Fitting a minibinder to a DUF302 domain

A site built from beta strands poses two chemical problems. Its exposed backbone groups need hydrogen-bond partners when water is displaced, and its nonpolar side chains need a cover of complementary shape. The target here, a DUF302 domain-containing protein from Betaproteobacteria, presents such a site, with glycines and threonines set among valine and phenylalanine residues.

The target sequence is: MKSVVSILAVTLTLATQAFAAPPKPMSLDDSASFLIDAPTAEKIWKETTPARVTKLYPIRKFRFVSEITGGFTENKTCVVTARAMLLPVVLLPVQGTKVVYAPIKSATAFDAVPSLSREQCQGVARTKLKEAIQSLSASLAAS

The starting minibinder, 65 residues long, is: DIWYPVPDGFPISDAIRSVADDFKRGGVPYRLLYRQRGKIVDVLLQFKDENGEFQNLLRDSFRLQ

Folding the sequences together gives this model.
Amino acid sequence: MKSVVSILAVTLTLATQAFAAPPKPMSLDDSASFLIDAPTAEKIWKETTPARVTKLYPIRKFRFVSEITGGFTENKTCVVTARAMLLPVVLLPVQGTKVVYAPIKSATAFDAVPSLSREQCQGVARTKLKEAIQSLSASLAAS
Amino acid sequence: DIWYPVPDGFPISDAIRSVADDFKRGGVPYRLLYRQRGKIVDVLLQFKDENGEFQNLLRDSFRLQ
Repeated sequence: MKSVVSILAVTLTLATQAFAAPPKPMSLDDSASFLIDAPTAEKIWKETTPARVTKLYPIRKFRFVSEITGGFTENKTCVVTARAMLLPVVLLPVQGTKVVYAPIKSATAFDAVPSLSREQCQGVARTKLKEAIQSLSASLAAS
Repeated sequence: DIWYPVPDGFPISDAIRSVADDFKRGGVPYRLLYRQRGKIVDVLLQFKDENGEFQNLLRDSFRLQ
């Protein structure tokens, strides 16, 4: 009956993998525009941040924060600034309080692209967030 | 919190200066604002959106000596 024991061991391994994902978001998104929503920003943080960086800066002590700003100018140019930040948890916003960010490290990516659709401008926001996270991650890995 | 127009010669970061220069050349309506809270100076670049309202684009902070 060795096959029954093997099936049970495989089942336990799969259950262990299912519990590896963190229950809390790794990032906060402090964006106030149509450019990006919090679920999309979280996905980009998870997909872009190297595992070695999240091991060096665990969410127990640190939080990654993004702030994407911009929109369409009066002359129809899509302008986007993405700021990626690392903060200690003790400096995270208290509910109902405006927060002044004093990050340990930060990186910014900017673009201005004329004659974009709304959806294309949202695409610029996603691209610039990814670039800002990559730049921040490189800075953190070099420390 | 009161924001004031950035005067000529006011210290601003290279990033904010570069964008402001690009906007000036491109005819994009923008303004620079600052506020001071103790020794911390915040600088804010805003652009005028399609509704004619100023929106934040870039923020930077520095500490006075």

All structures and binding effects described here are computed predictions, and none comes from experiment. Each mutant is compared with the parent sequence, meaning the best design so far. Mutations always refer to the binder.

Mutant 1. F47Q replaces a phenylalanine in the binder's second strand that lies against target G70, G71, F72, T73 and V79. When F47Q is modeled, the complex is destabilized. Glutamine cannot be placed reliably, but a flexible, polar amide is probably a poor substitute for a flat ring over the glycines and valine. The parent sequence keeps F47.

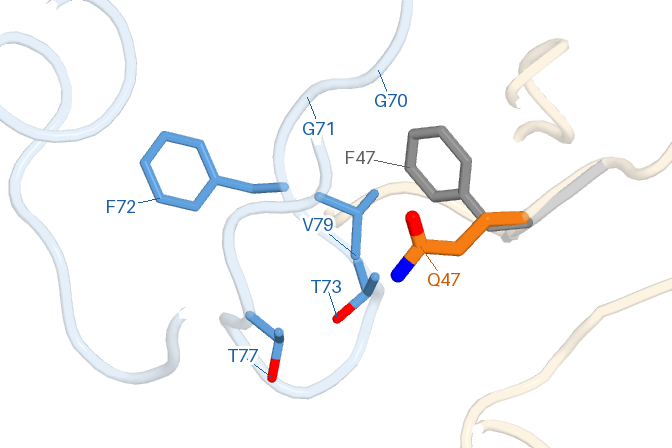
F47Q is laid onto the earlier design's pose near target G70 to T73 and V79, with the old side chain gray, the new one orange and target residues blue. Only one of the repeated predictions is pictured each time, with dashes for its possible hydrogen bonds; the discussion ignores those that don't recur across predictions.

Mutant 2. L57Y alters a third-strand leucine that contacts target V79, V80 and F110 and hydrogen-bonds through its backbone to target T69 and T81. The substitution is predicted to be roughly neutral with respect to affinity. The mutant's pose is uncertain, so any inference that tyrosine's ring replaces leucine's nonpolar surface is tentative. L57 stays.

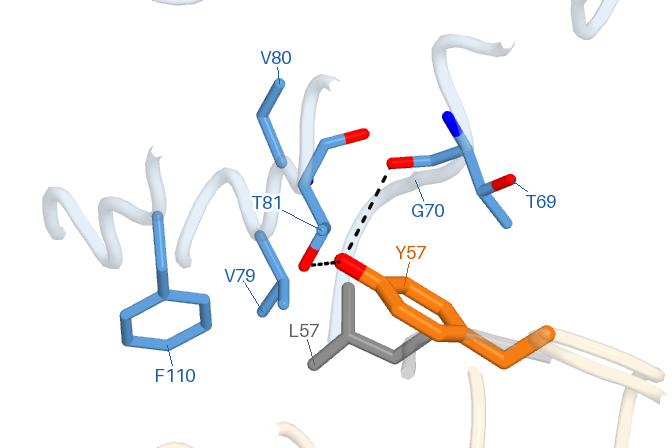
L57Y is shown with target T69, V79, V80, T81 and F110.

Mutant 3. E50N changes a loop glutamate that rests on target F72, shares a backbone hydrogen bond with it, and forms a salt bridge with target K76. The mutant is predicted to bind about as tightly as the parent sequence. Asparagine keeps only the backbone bond, suggesting that the packing and salt bridge add little net stability. The mutation is not adopted.

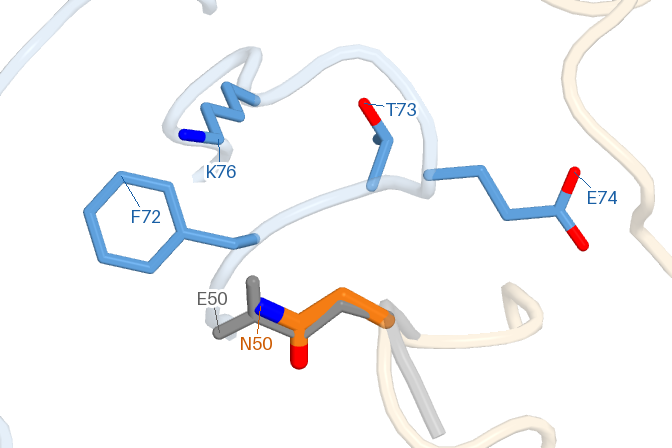
E50N is shown beside target F72 and K76.

Mutant 4. F47T puts threonine in place of the ring covering target G70 to T73 and V79. In the model, it renders the binder less sticky toward the target. No dependable pose emerges, but this short, branched side chain presumably cannot span the same surface. As with glutamine, the change gives up a broad nonpolar face, and F47 is retained.

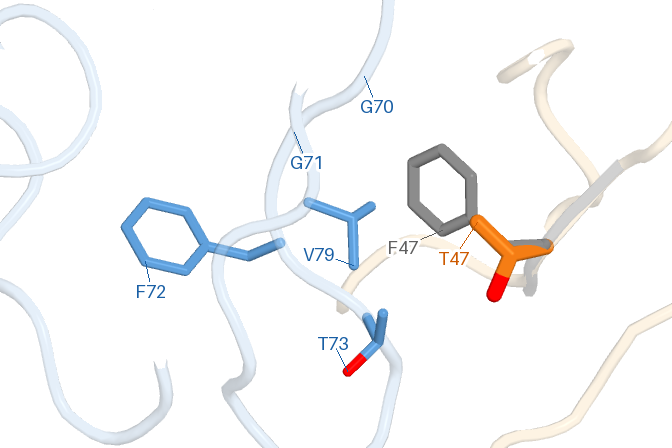
F47T is laid onto the earlier design's pose beside target G70 to T73 and V79.

Mutant 5. L57Q exchanges the leucine touching target V79, V80 and F110 for a polar residue of similar size. Introduced into the parent sequence, it produces a predicted loss in binding. Its contacts are unresolved. Since tyrosine is tolerated here and glutamine is not, the position seems to need substantial nonpolar surface. Leucine remains.

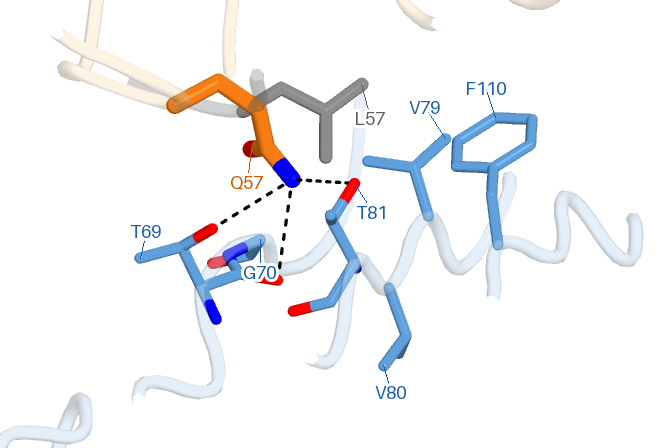
L57Q is shown among target T69, V79, V80, T81 and F110.

Mutant 6. V19E, F47M and G52K are made together. V19, in the binder's helix, contacts target F110; F47 covers target G70 to T73 and V79; and G52, in the third strand, grazes target E74. The mutant behaves computationally as a compromised binder and is set aside. Its geometry is uncertain. A charge beside target F110 or the loss of the F47 ring could be costly, but no single mutation can be blamed.

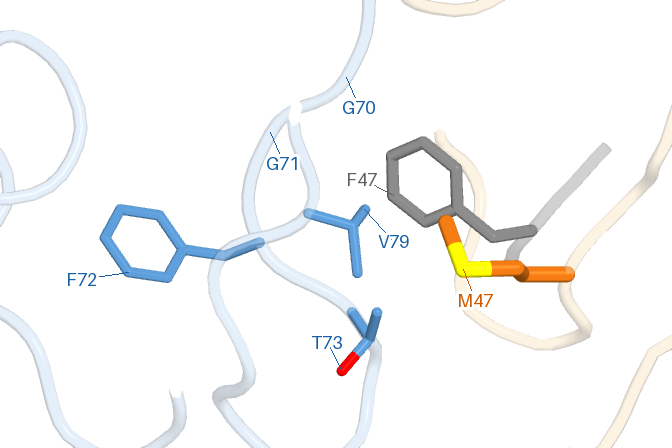
F47M is laid onto the earlier design's pose near target G70 to T73 and V79.

Mutant 7. G26Y adds a large side chain to a helix position that only brushes target N75. When it is modeled, the stability of the complex is essentially unaffected. Tyrosine reaches target A112, and binder L57 gains packing against target T81. Additional contact apparently need not bring additional stability, and the parent sequence is unchanged.

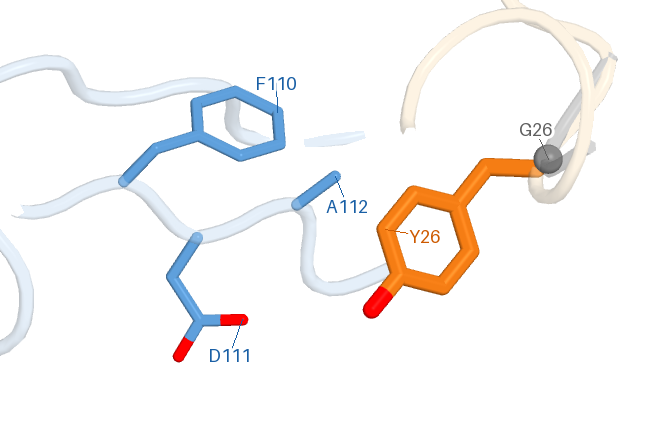
G26Y is shown near target F110, D111 and A112, with the old binder laid onto the new pose.

Mutant 8. K48Y replaces a second-strand lysine that lies against target E74 and forms a backbone-to-backbone hydrogen bond with it. The substitution reduces predicted affinity. Tyrosine's placement is unclear, but a flexible, positive side chain may suit the neighboring glutamate better than a rigid ring does. K48 is kept.

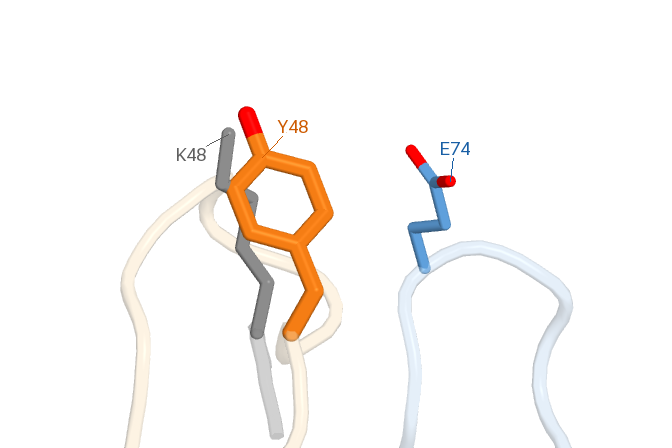
K48Y is shown next to target E74.

Mutant 9. E50T, N56Q and L57I alter the loop and third strand. E50 engages target F72 and K76, N56 lightly touches target T69 and G70, and the L57 side chain meets target V79, V80 and F110. The mutant is predicted to bind less tightly than the parent sequence and is discarded. It has no trustworthy pose. Isoleucine's branch near the backbone might fit poorly, but the three effects cannot be separated.

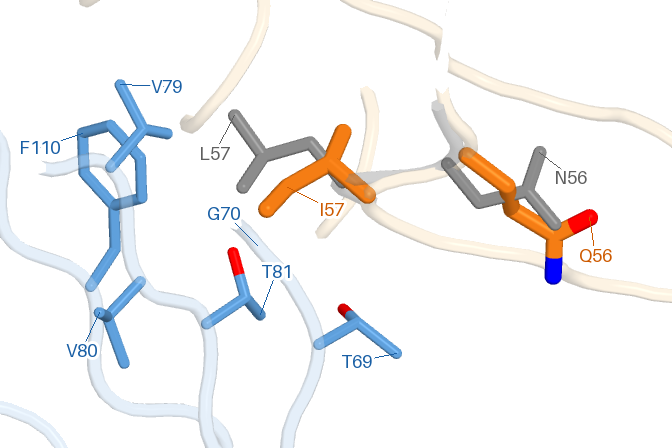
L57I and N56Q are shown with target T69, G70, V79 to T81 and F110.

Mutant 10. D49Y changes a second-strand aspartate in only marginal contact with target F72, T73 and E74. It leaves the modeled binder about as sticky as before. Tyrosine settles against target G71, and binder L57 against target T81. Any benefit from these contacts or from removing the charge may be offset by the ring's bulk. The mutation is not retained.

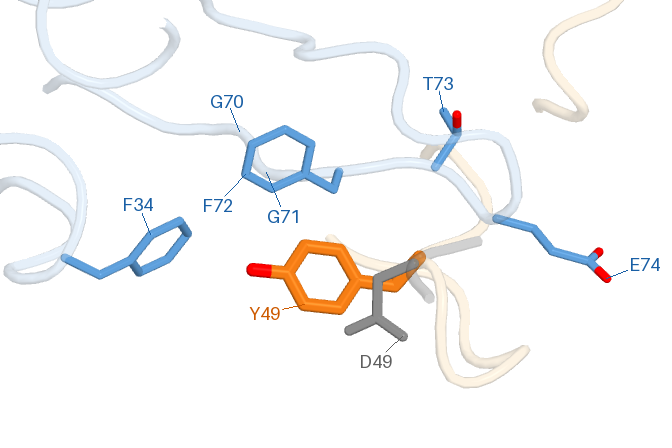
D49Y is shown near target F34 and G70 to E74.

Mutant 11. D49N converts the same aspartate, at the fringe of target F72 to E74, into its neutral amide. Introduced into the parent sequence, it produces a large predicted gain in binding and is carried forward. Asparagine still makes little contact, but the pose shifts: binder Q55 hydrogen-bonds to the backbone of target G70, and binder L57 packs against target T81. Relief of repulsion from target E74 is plausible, although the tyrosine result suggests that size or hydrogen-bonding character also matters.

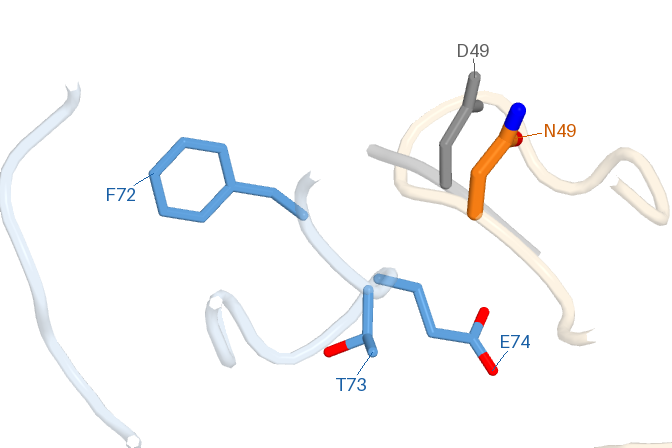
D49N is shown beside target F72, T73 and E74.

Mutant 12. V19I adds one carbon to the helix residue that contacts target F110. The mutant behaves as an improved binder in the prediction and becomes the parent sequence. Isoleucine still meets target F110, while in a shifted pose binder F47 picks up contact with target V79 and binder D60 forms a salt bridge with target R83. The slightly larger side chain probably fills the space beside the ring more completely.

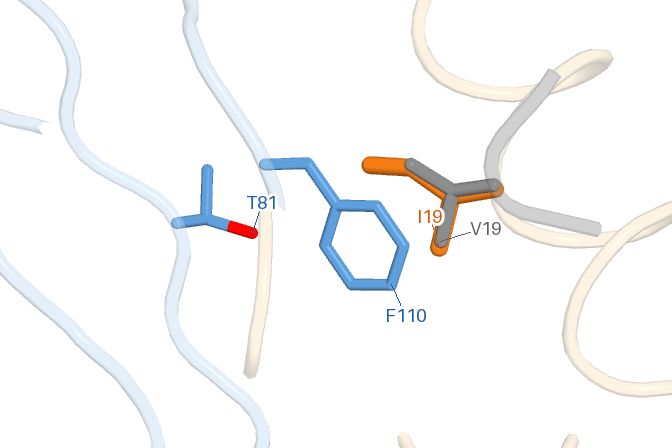
V19I is shown with target T81 and F110.

Mutant 13. N49D restores the charge where asparagine skirts target F72 to E74, now with I19 present. When it is modeled, the complex is strongly destabilized. Aspartate itself still hardly touches the target. Binder K48 gains packing and a backbone bond with target E74, but binder Q55, L57 and D60 lose their respective contacts with target G70, V79 and R83. The reversal supports the inference that negative charge here disturbs the wider interface. N49 stays.

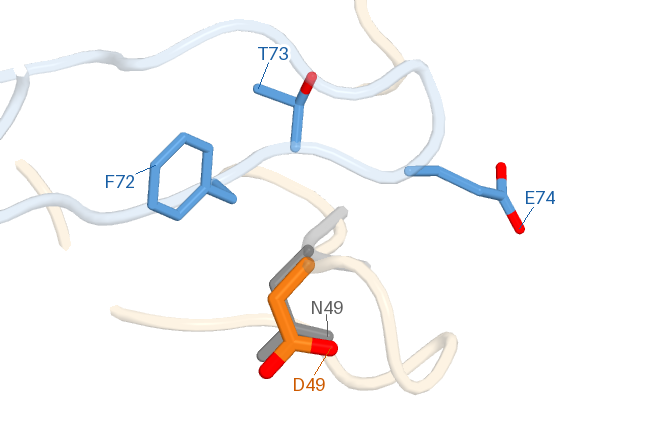
N49D is shown beside target F72, T73 and E74.

Mutant 14. F23L trims a helix residue that, in the current parent sequence, contacts target V79 and F110. The substitution enhances predicted affinity and is adopted. Leucine keeps only the F110 contact, binder R59 reaches target L28, and the salt bridge from binder D60 to target R83 disappears. These exchanges do not clearly explain the gain, though a smaller side chain may let the helix seat more comfortably.

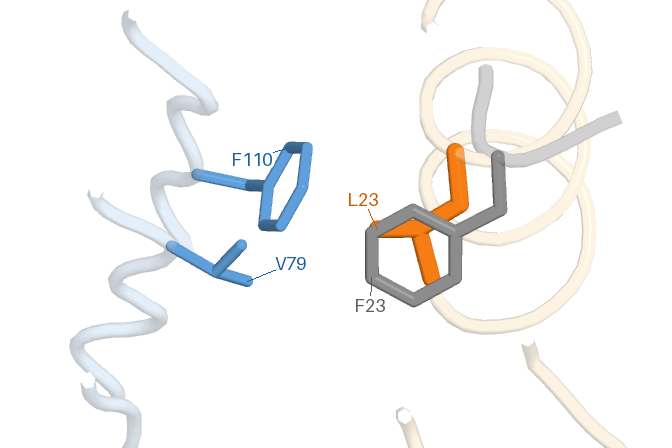
F23L is shown with target V79 and F110.

Mutant 15. L23Y puts a hydroxyl-bearing ring in place of the leucine resting on target F110. The mutant is predicted to bind far less tightly than the parent sequence. Tyrosine contacts target V79 instead, the pose shifts, and binder V28 and R59 lose touch with target T73 and L28, respectively. Leucine outperforms both aromatic residues, suggesting limited room, and burying a hydroxyl could add a further penalty. L23 is kept.

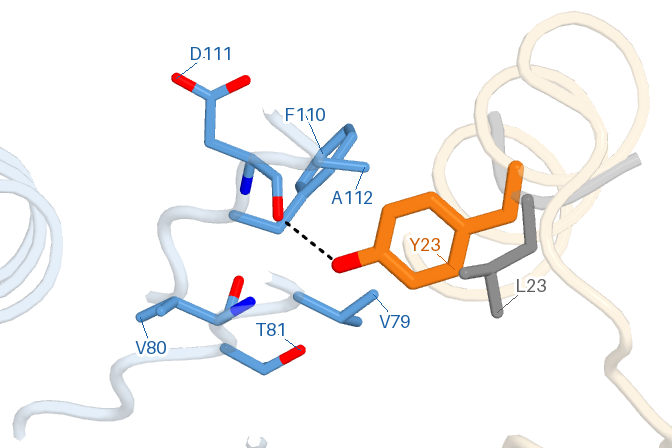
L23Y is shown near target V79 to T81 and F110 to A112.

Mutant 16. D22Q, G26K and V28I change the helix and the following loop. D22 lies against target F110, G26 has no persistent partner, and V28 contacts target T73. Together the mutations render the modeled binder stickier, and all three are carried forward. Q22 and I28 keep the same partners, K26 reaches target A112, and the pose shifts, separating binder R59 from target L28. A neutral amide beside an aromatic ring and fuller packing could both help, but no mutation is isolated. Reaching target A112 was not sufficient in G26Y.

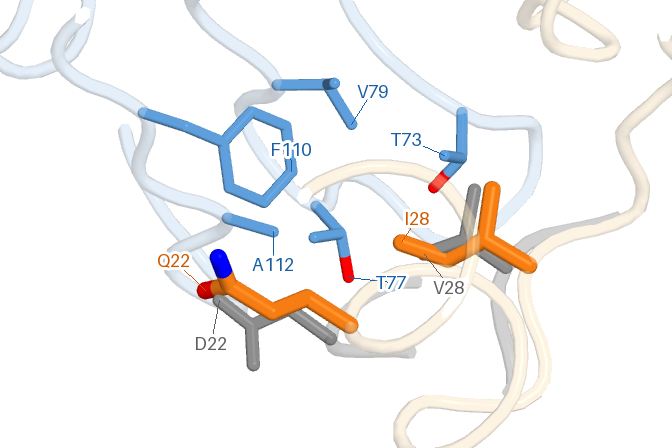
V28I and D22Q are shown with target T73, V79, F110 and A112.

Mutant 17. I19W replaces the helix isoleucine touching target F110 with the largest aromatic side chain. Introduced into the parent sequence, it produces a large predicted loss in binding. Tryptophan contacts target T81, T108, A109 and F110, and binder L57 also meets target F110. The added contacts do not account for the loss; the indole probably crowds a space that valine underfills and isoleucine suits. I19 remains.

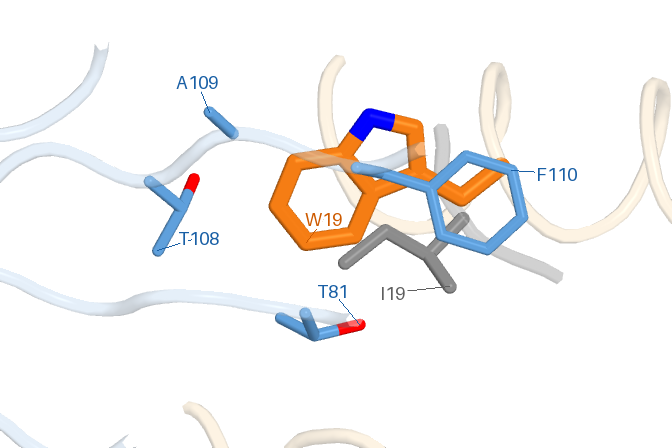
I19W is shown among target T81, T108, A109 and F110.

Mutant 18. L58M alters a third-strand leucine that now rests against target R83. The mutant is predicted to behave much like the parent sequence. Methionine contacts target T108 instead as the pose shifts, apparently trading one contact for another of similar value. L58 is retained.

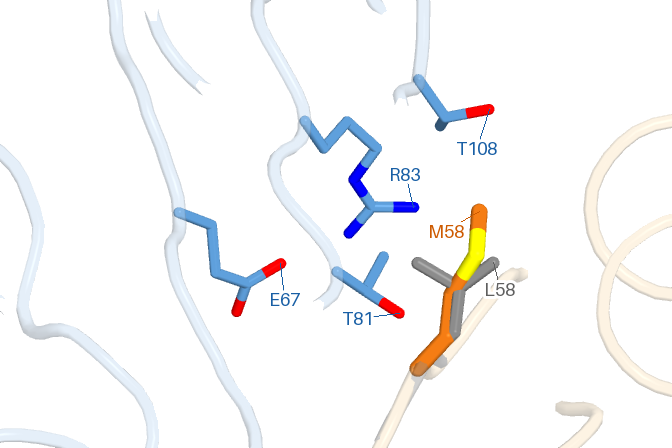
L58M is shown near target E67, T81, R83 and T108.

The best design overall is mutant 16, which carries V19I, D22Q, F23L, G26K, V28I and D49N and is predicted to bind far better than the starting minibinder.

Its sequence is: DIWYPVPDGFPISDAIRSIADQLKRKGIPYRLLYRQRGKIVDVLLQFKNENGEFQNLLRDSFRLQ

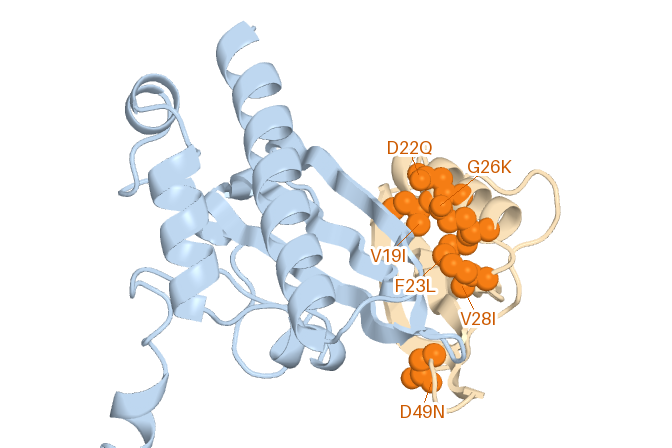
The whole final complex is shown with the target pale blue, the binder pale orange and the side chains that differ from the start as orange spheres.

In this confidently modeled interface, binder I19, Q22 and L23 gather around target F110. The predictions favor medium-sized aliphatic side chains on this helix face, isoleucine at 19 and leucine at 23. Binder Q22, K26 and I28 are favored as a group, with the last two covering target A112 and T73.

Along the binder's strands, the predictions favor phenylalanine at 47 over target G70, G71, T73 and V79, and a largely nonpolar residue such as leucine at 57 against target V79 and T81. They prefer lysine to tyrosine at 48 and strongly favor small, neutral asparagine at 49, despite its slight contact. Hydrogen bonds complete the fit: the backbones of binder E50, L57 and R59 engage target F72, T69 and R83, respectively, and binder Q55 bonds to target S31 and G70. Binder positions 50 and 58 tolerate asparagine and methionine, respectively.

The binder features to avoid, according to these predictions, are a negative charge at 49, polar replacements such as glutamine at 47 or 57, and aromatic bulk at 19 or 23.